The surface this nanobody covered was a stretch of β-strands and neighboring loops on a PEGA domain protein from Bremerella, where hydrophobic side chains lay among charged and polar ones. All structures and binding changes here were computed, and none was measured in the lab.

The target sequence was: MKTHAFSSLLVLLCLLFSGCGGNGIPRAAVQGTVTLDGKPIESGVIMFIPETVAPVALKITGGHYDSESDVNDRRGAVIGHCSVQIFANRPTGRSYTDVMTGEKMEETKQFVPAKYNERTELTAEVEAGRQTIDFHLES

The starting nanobody was: EVQLVESGGGVVQPGGSLRLSCVASRILSDNSVMAWYRQTPGNQRDWLATIITPRNIRYADSVKGRFTVSRDNAKNTVYLQMNSLRPEDTALYYCRDELNFYWGQGTLVTVSS

Here is the predicted structure of the unmutated complex.
Amino acid sequence: MKTHAFSSLLVLLCLLFSGCGGNGIPRAAVQGTVTLDGKPIESGVIMFIPETVAPVALKITGGHYDSESDVNDRRGAVIGHCSVQIFANRPTGRSYTDVMTGEKMEETKQFVPAKYNERTELTAEVEAGRQTIDFHLES
Amino acid sequence: EVQLVESGGGVVQPGGSLRLSCVASRILSDNSVMAWYRQTPGNQRDWLATIITPRNIRYADSVKGRFTVSRDNAKNTVYLQMNSLRPEDTALYYCRDELNFYWGQGTLVTVSS
Repeated sequence: MKTHAFSSLLVLLCLLFSGCGGNGIPRAAVQGTVTLDGKPIESGVIMFIPETVAPVALKITGGHYDSESDVNDRRGAVIGHCSVQIFANRPTGRSYTDVMTGEKMEETKQFVPAKYNERTELTAEVEAGRQTIDFHLES
Repeated sequence: EVQLVESGGGVVQPGGSLRLSCVASRILSDNSVMAWYRQTPGNQRDWLATIITPRNIRYADSVKGRFTVSRDNAKNTVYLQMNSLRPEDTALYYCRDELNFYWGQGTLVTVSS
């Protein structure tokens, strides 16, 4: 009884703490639009990847990302030079069974060209303050 | 729902080694971005390493040279090989799916002197 209540409270508190307190690493708020061949990427992820600090992954929704409103990570991007990777997936039409829960899962496949993720040539210079950084990708 | 399950934690003496595993319920591929974090009580989660592609693996300075990340896509598993363990490595270790924003439940590592 105590274990279940303690476990539930601990999980909630851990989620609340994950975005608190910087490690002294200077960060800035970033937002922008992401298009592929002139069309917004409706759902995806943009990653800001510094050399020796944790990457920051932000959700792209409706062709837009915003570190200040991202429900998963509100730390902002590390100030300085970083590489950038952009990912987006679409359903393949196939499914599989989750080996742990038995739920039917949808198979997806990446559709952003490798030059923008696996072999990225994208970079960003993140500066102090709030800034807009747009990415207009071409296949 | 995606599930991540860490295992391989335990008690080890300083200087020892452990290999952690993270099994994912979804199919892993070379386009899967997976990471390891750790957390001590009362502190935020610390990033340790991210495997972005087989050729693009990033490490925190505190673990570089001691910890190694690898991935076996056929087993839907990411590994963290931890060598030269120190008492300050004592923590709850988490796997994360960076593109889908899922956390595992963690596996406890205790390095006791």

Residues were numbered sequentially along each chain, not by an antibody scheme. At the start, all three of the binder's CDR loops met the target, and its framework residue Trp47 lay against target Val53, Ala54 and Pro55.

The first mutant, Leu99Val in CDR3, was strongly disfavored by the calculation. Leucine had rested against target Val45 and Phe87, whereas valine, one carbon shorter, reached only Val45. New contacts from the binder's CDR2, including a salt bridge, apparently could not compensate. The starting design remained the running best.

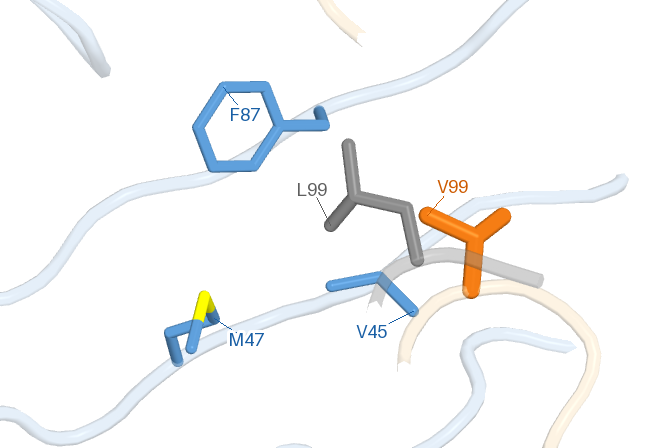
Leu99Val is shown with the old side chain in gray, the new one in orange, and target Val45, Met47 and Phe87 in blue. Here and below, any dashes link polar atoms that lie close in one sampled model; the description keeps to bonds found in a majority of the models.

Ile52Leu, in CDR2, was predicted to boost binding and became the running best. Isoleucine had packed against target Ile49, and leucine added Met47. The two are the same size, so moving the branch away from the backbone probably gave a better fit to this hydrophobic pair.

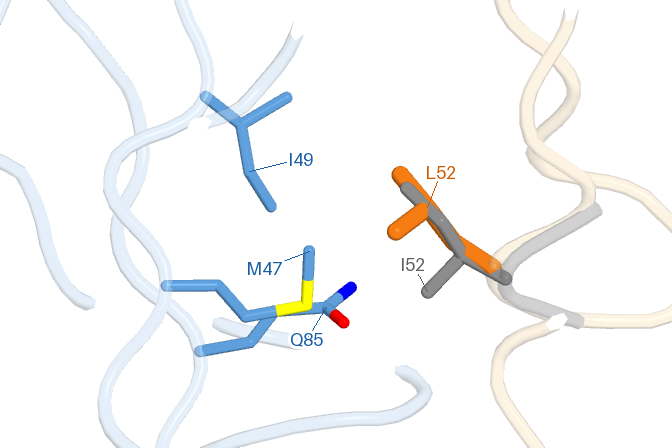
Ile52Leu is shown with target Met47, Ile49 and Gln85.

With Val33Leu, in CDR1, predicted affinity was much lower. Valine had nestled against target Met47 and Phe87, but leucine only grazed Met47, and binder Leu52 traded target Ile49 for Phe87. The larger side chain seemed to fit poorly and disturb its neighbor.

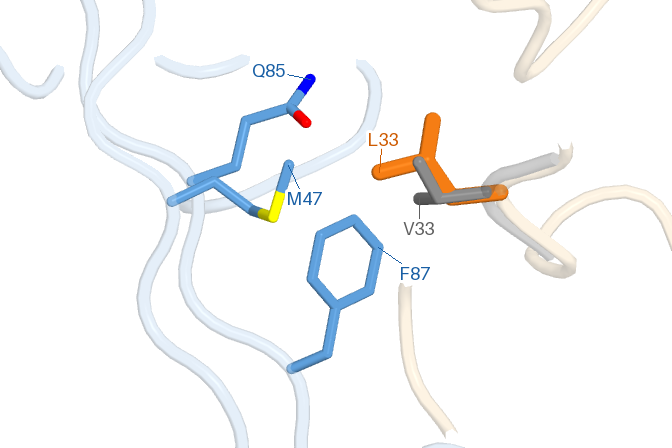
Val33Leu is shown with target Met47, Gln85 and Phe87.

Arg26Leu, also in CDR1, left predicted affinity about the same and was not kept. Arginine had only brushed target Tyr96 and Thr108, and leucine brushed Tyr96, so in this pose there was apparently little to lose.

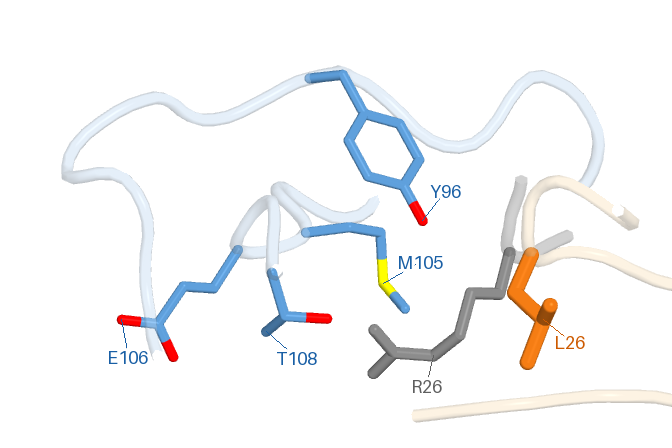
Arg26Leu is shown with target Tyr96, Met105, Glu106 and Thr108.

The CDR1 edit Asn31Asp was computed to be roughly neutral and was set aside. Both side chains lay against target Gln110. Aspartate brought a negative charge near target Glu118, at no evident cost.

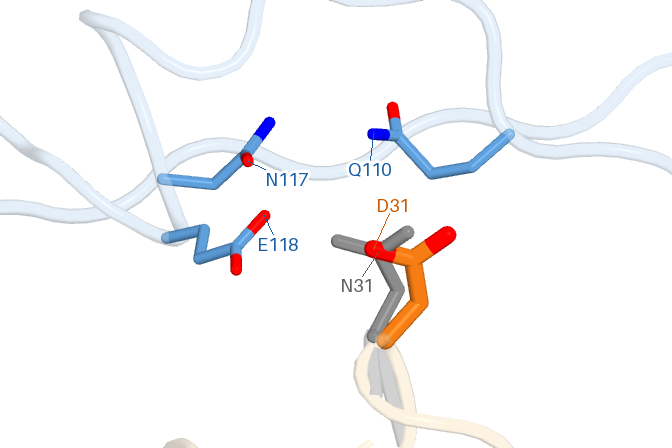
Asn31Asp is shown with target Gln110, Asn117 and Glu118.

In CDR3, the Phe101Leu mutant was expected to be a much weaker binder. The ring had spanned target Val45, Ala57, Lys59 and Asn72, while leucine held only the last two. A broad aromatic face seemed necessary to cover the hydrophobic part of this patch.

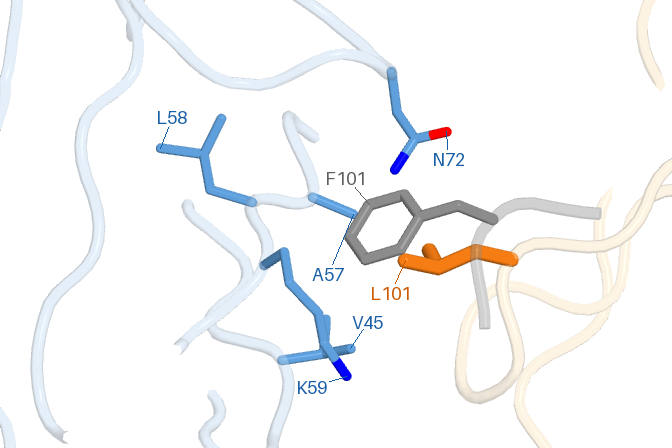
Phe101Leu is shown with target Val45, Ala57, Leu58, Lys59 and Asn72.

Arg58Gly, in CDR2, was predicted to diminish binding sharply. Arginine had only skimmed target Ile49, Pro50, Glu51 and Ser83, which hardly explained so large a drop. Glycine made no lasting contact, however, and binder Leu52 lost target Ile49, so the added flexibility may have loosened CDR2.

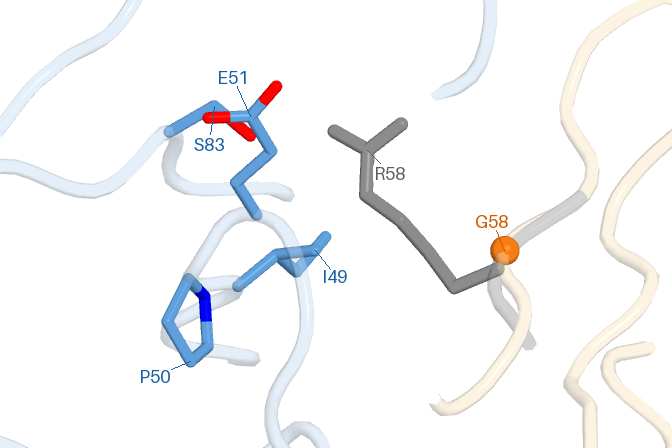
Arg58Gly is shown with target Ile49, Pro50, Glu51 and Ser83.

Back in CDR3, Leu99Gln was computed to be highly unfavorable. In the running best, leucine had engaged target Val45, Met47 and Phe87. Glutamine made only glancing contact with Val45 and Phe87, probably because its polar amide was ill suited to so oily a surface.

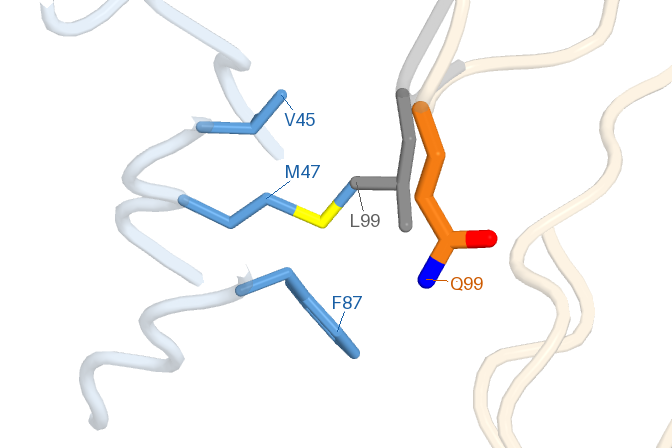
Leu99Gln is shown with target Val45, Met47 and Phe87.

The next mutant combined Leu52Thr and Thr53Ile in CDR2, and its predicted affinity was far lower. Position 52 gave up target Met47 and Ile49 for a faint touch on Gln85, while position 53 largely withdrew from Glu118. Polarity looked mismatched at both sites, but neither edit could be blamed alone.

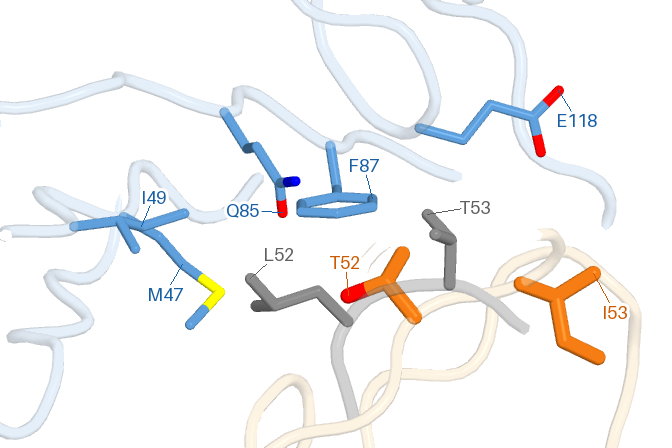
Leu52Thr and Thr53Ile are shown with target Met47, Ile49, Gln85, Phe87 and Glu118.

Thr53Ser in CDR2 and Phe101Trp in CDR3 were together favored by the calculation, and both joined Leu52 in the running best. Tryptophan kept phenylalanine's partners, added target Leu58, and formed a hydrogen bond to the backbone of target Ala57, something an indole NH can do and a phenyl ring cannot. Serine eased away from target Glu118, and binder Trp47 gained target Thr52. The contacts pointed toward tryptophan, although the pairing left the credit unresolved.

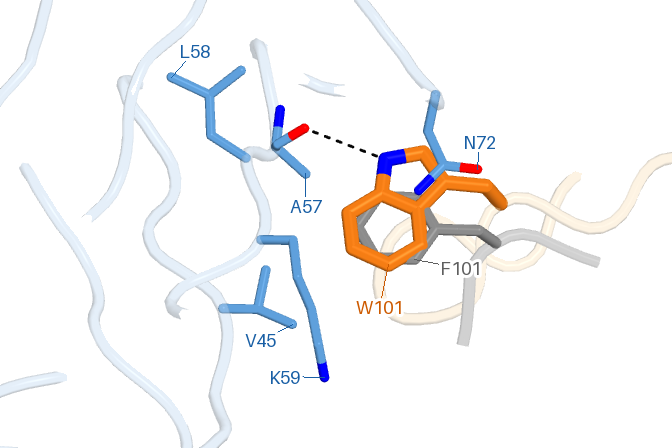
Phe101Trp is shown with target Val45, Ala57, Leu58, Lys59 and Asn72.

The CDR1 mutant Ser29Phe was expected to be a stronger binder and became the running best. Neither side chain had a persistent partner on the target, but the pose shifted. Binder Arg26 gained a backbone hydrogen bond to target Asp98, a salt bridge with Glu103 and packing against Met105. Binder Asp30 no longer sat near the like charge of target Glu118, and binder Asn31 left target Gln110. The benefit therefore seemed indirect, perhaps arising from how the loop settled.

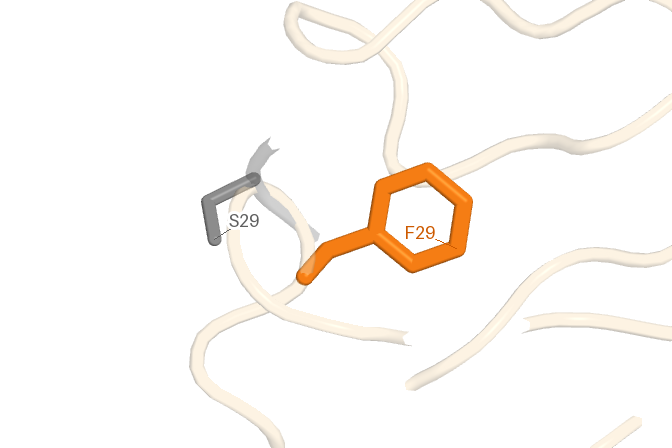
Ser29Phe is shown with the old binder laid onto the new pose and no target residue near enough to draw.

Reverting two positions at once, with Leu52Ile and Trp101Phe, lowered predicted affinity. Position 52 lay against target Ile49 either way, while phenylalanine lost target Leu58 and the hydrogen bond to Ala57. This again suggested a role for tryptophan without isolating it.

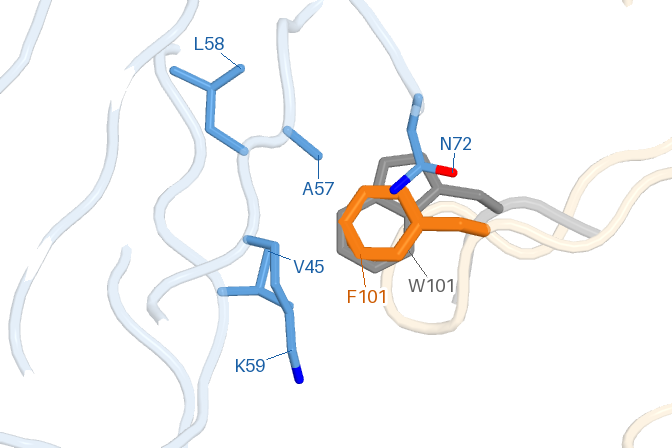
Trp101Phe is shown with target Val45, Ala57, Leu58, Lys59 and Asn72.

Tyr59Leu, in CDR2, was neither favored nor disfavored by the calculation and was not adopted. Tyrosine had lightly touched target Glu51 and Thr52, and leucine found no regular partner. The framework gained contact with target Ala54 and lost some with Thr52, but position 59 itself looked peripheral.

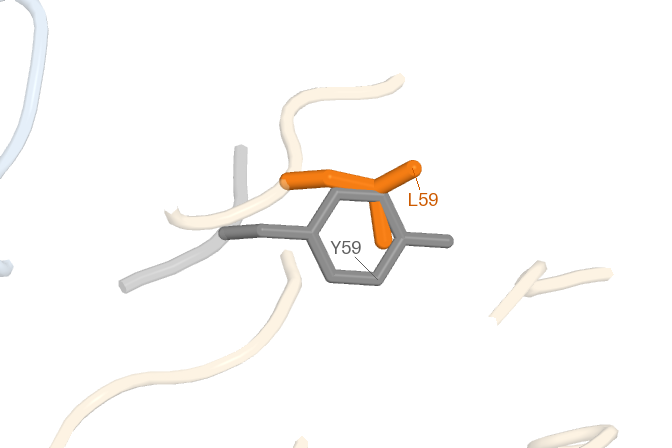
Tyr59Leu is shown with no target residue near enough to draw.

Next door, Arg58Met was strongly disfavored by the calculation. By now arginine lay along target Ile49, hydrogen-bonded to the backbone of Pro50 and formed a salt bridge with Glu51. Methionine packed against target Met47 and Ile49 but replaced neither polar link. The pose shifted and binder Trp47 lost target Thr52 and Val53, suggesting that arginine had helped anchor the binder on that loop.

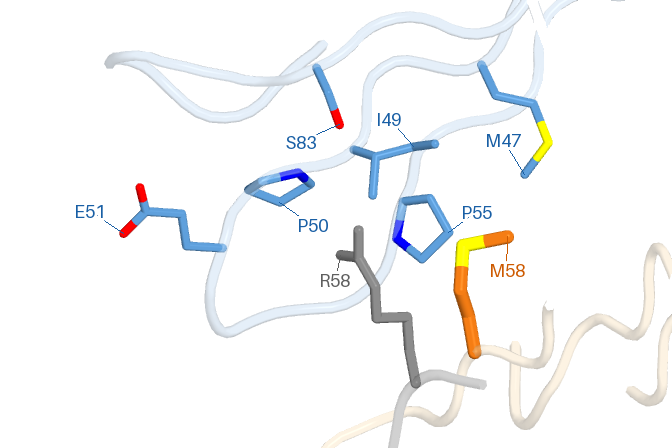
Arg58Met is shown with target Met47, Ile49, Pro50, Glu51, Pro55 and Ser83.

With Leu52Tyr, in CDR2, predicted affinity was essentially unchanged, so leucine stayed. Leucine's packing was by then confined to target Ile49, and tyrosine added Met47 and Pro55, while binder Arg58 gained a hydrogen bond to the Ile49 backbone. There appeared to be room for a ring, though the extra contacts brought no computed advantage.

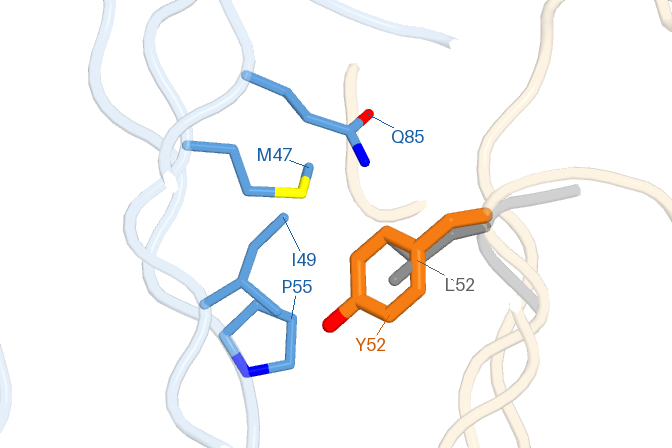
Leu52Tyr is shown with target Met47, Ile49, Pro55 and Gln85.

Arg26Glu, in CDR1, was predicted to diminish binding greatly. The links to target Asp98, Glu103 and Met105 vanished, binder Leu28 lost target Tyr96, and binder Asn76 lost target Val99. Glutamate was probably repelled by this acidic patch. Leucine had been tolerated here, but it was uncharged and was tried before arginine made these links.

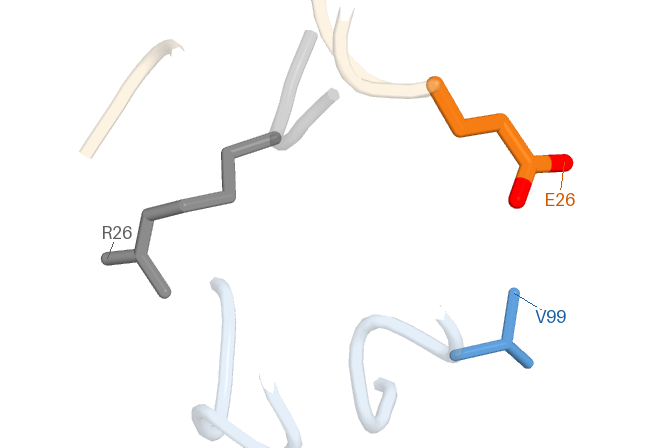
Arg26Glu is shown with target Val99, the old binder laid onto the new pose.

In the same loop, Val33Gly was computed to be very unfavorable. Valine's packing against target Met47 and Phe87 dwindled to a slight touch on Met47, and binder Arg26 lost its partners too. Taken with the leucine mutant, this suggested a narrow size window at position 33.

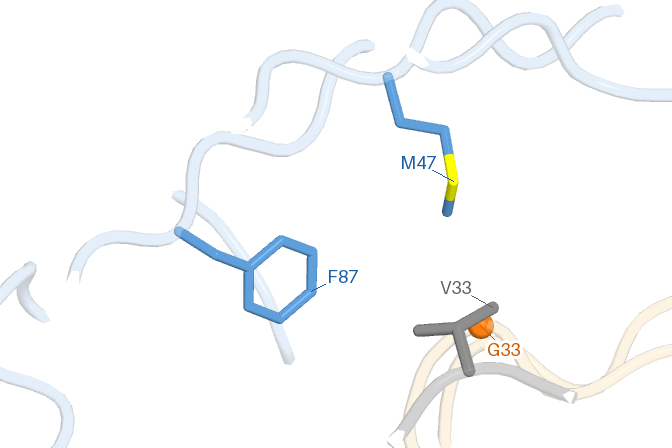
Val33Gly is shown with target Met47 and Phe87.

The best design overall carried Ser29Phe, Ile52Leu, Thr53Ser and Phe101Trp. It was expected to be a much stronger binder than the start, and its interface was modelled with confidence.

Its sequence was: EVQLVESGGGVVQPGGSLRLSCVASRILFDNSVMAWYRQTPGNQRDWLATILSPRNIRYADSVKGRFTVSRDNAKNTVYLQMNSLRPEDTALYYCRDELNWYWGQGTLVTVSS

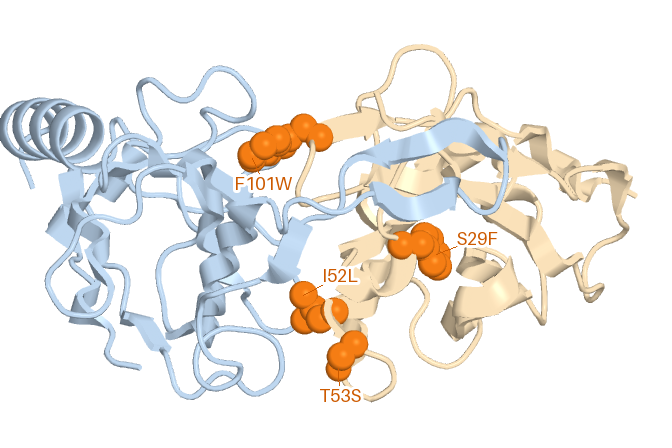
The final complex is shown with the target in pale blue, the binder in pale orange, and the side chains that differ from the start as orange spheres.

For this target, the predictions favored closely fitted hydrophobic cover over Val45, Met47, Ile49 and Phe87. On the binder, that meant a compact valine at 33, leucine at 99, and leucine or tyrosine at 52. They also favored an aromatic ring at 101, where tryptophan, tested alongside Ser53, could hydrogen-bond to the target's backbone. Around that core, they favored binder arginines at 26 and 58, facing target Glu103 and Glu51 respectively, in the pose that came with binder Phe29. They disfavored shrinking or enlarging position 33, a shorter or polar side chain at 99, losing the ring at 101, giving up the arginine at 58, and placing a negative charge at 26.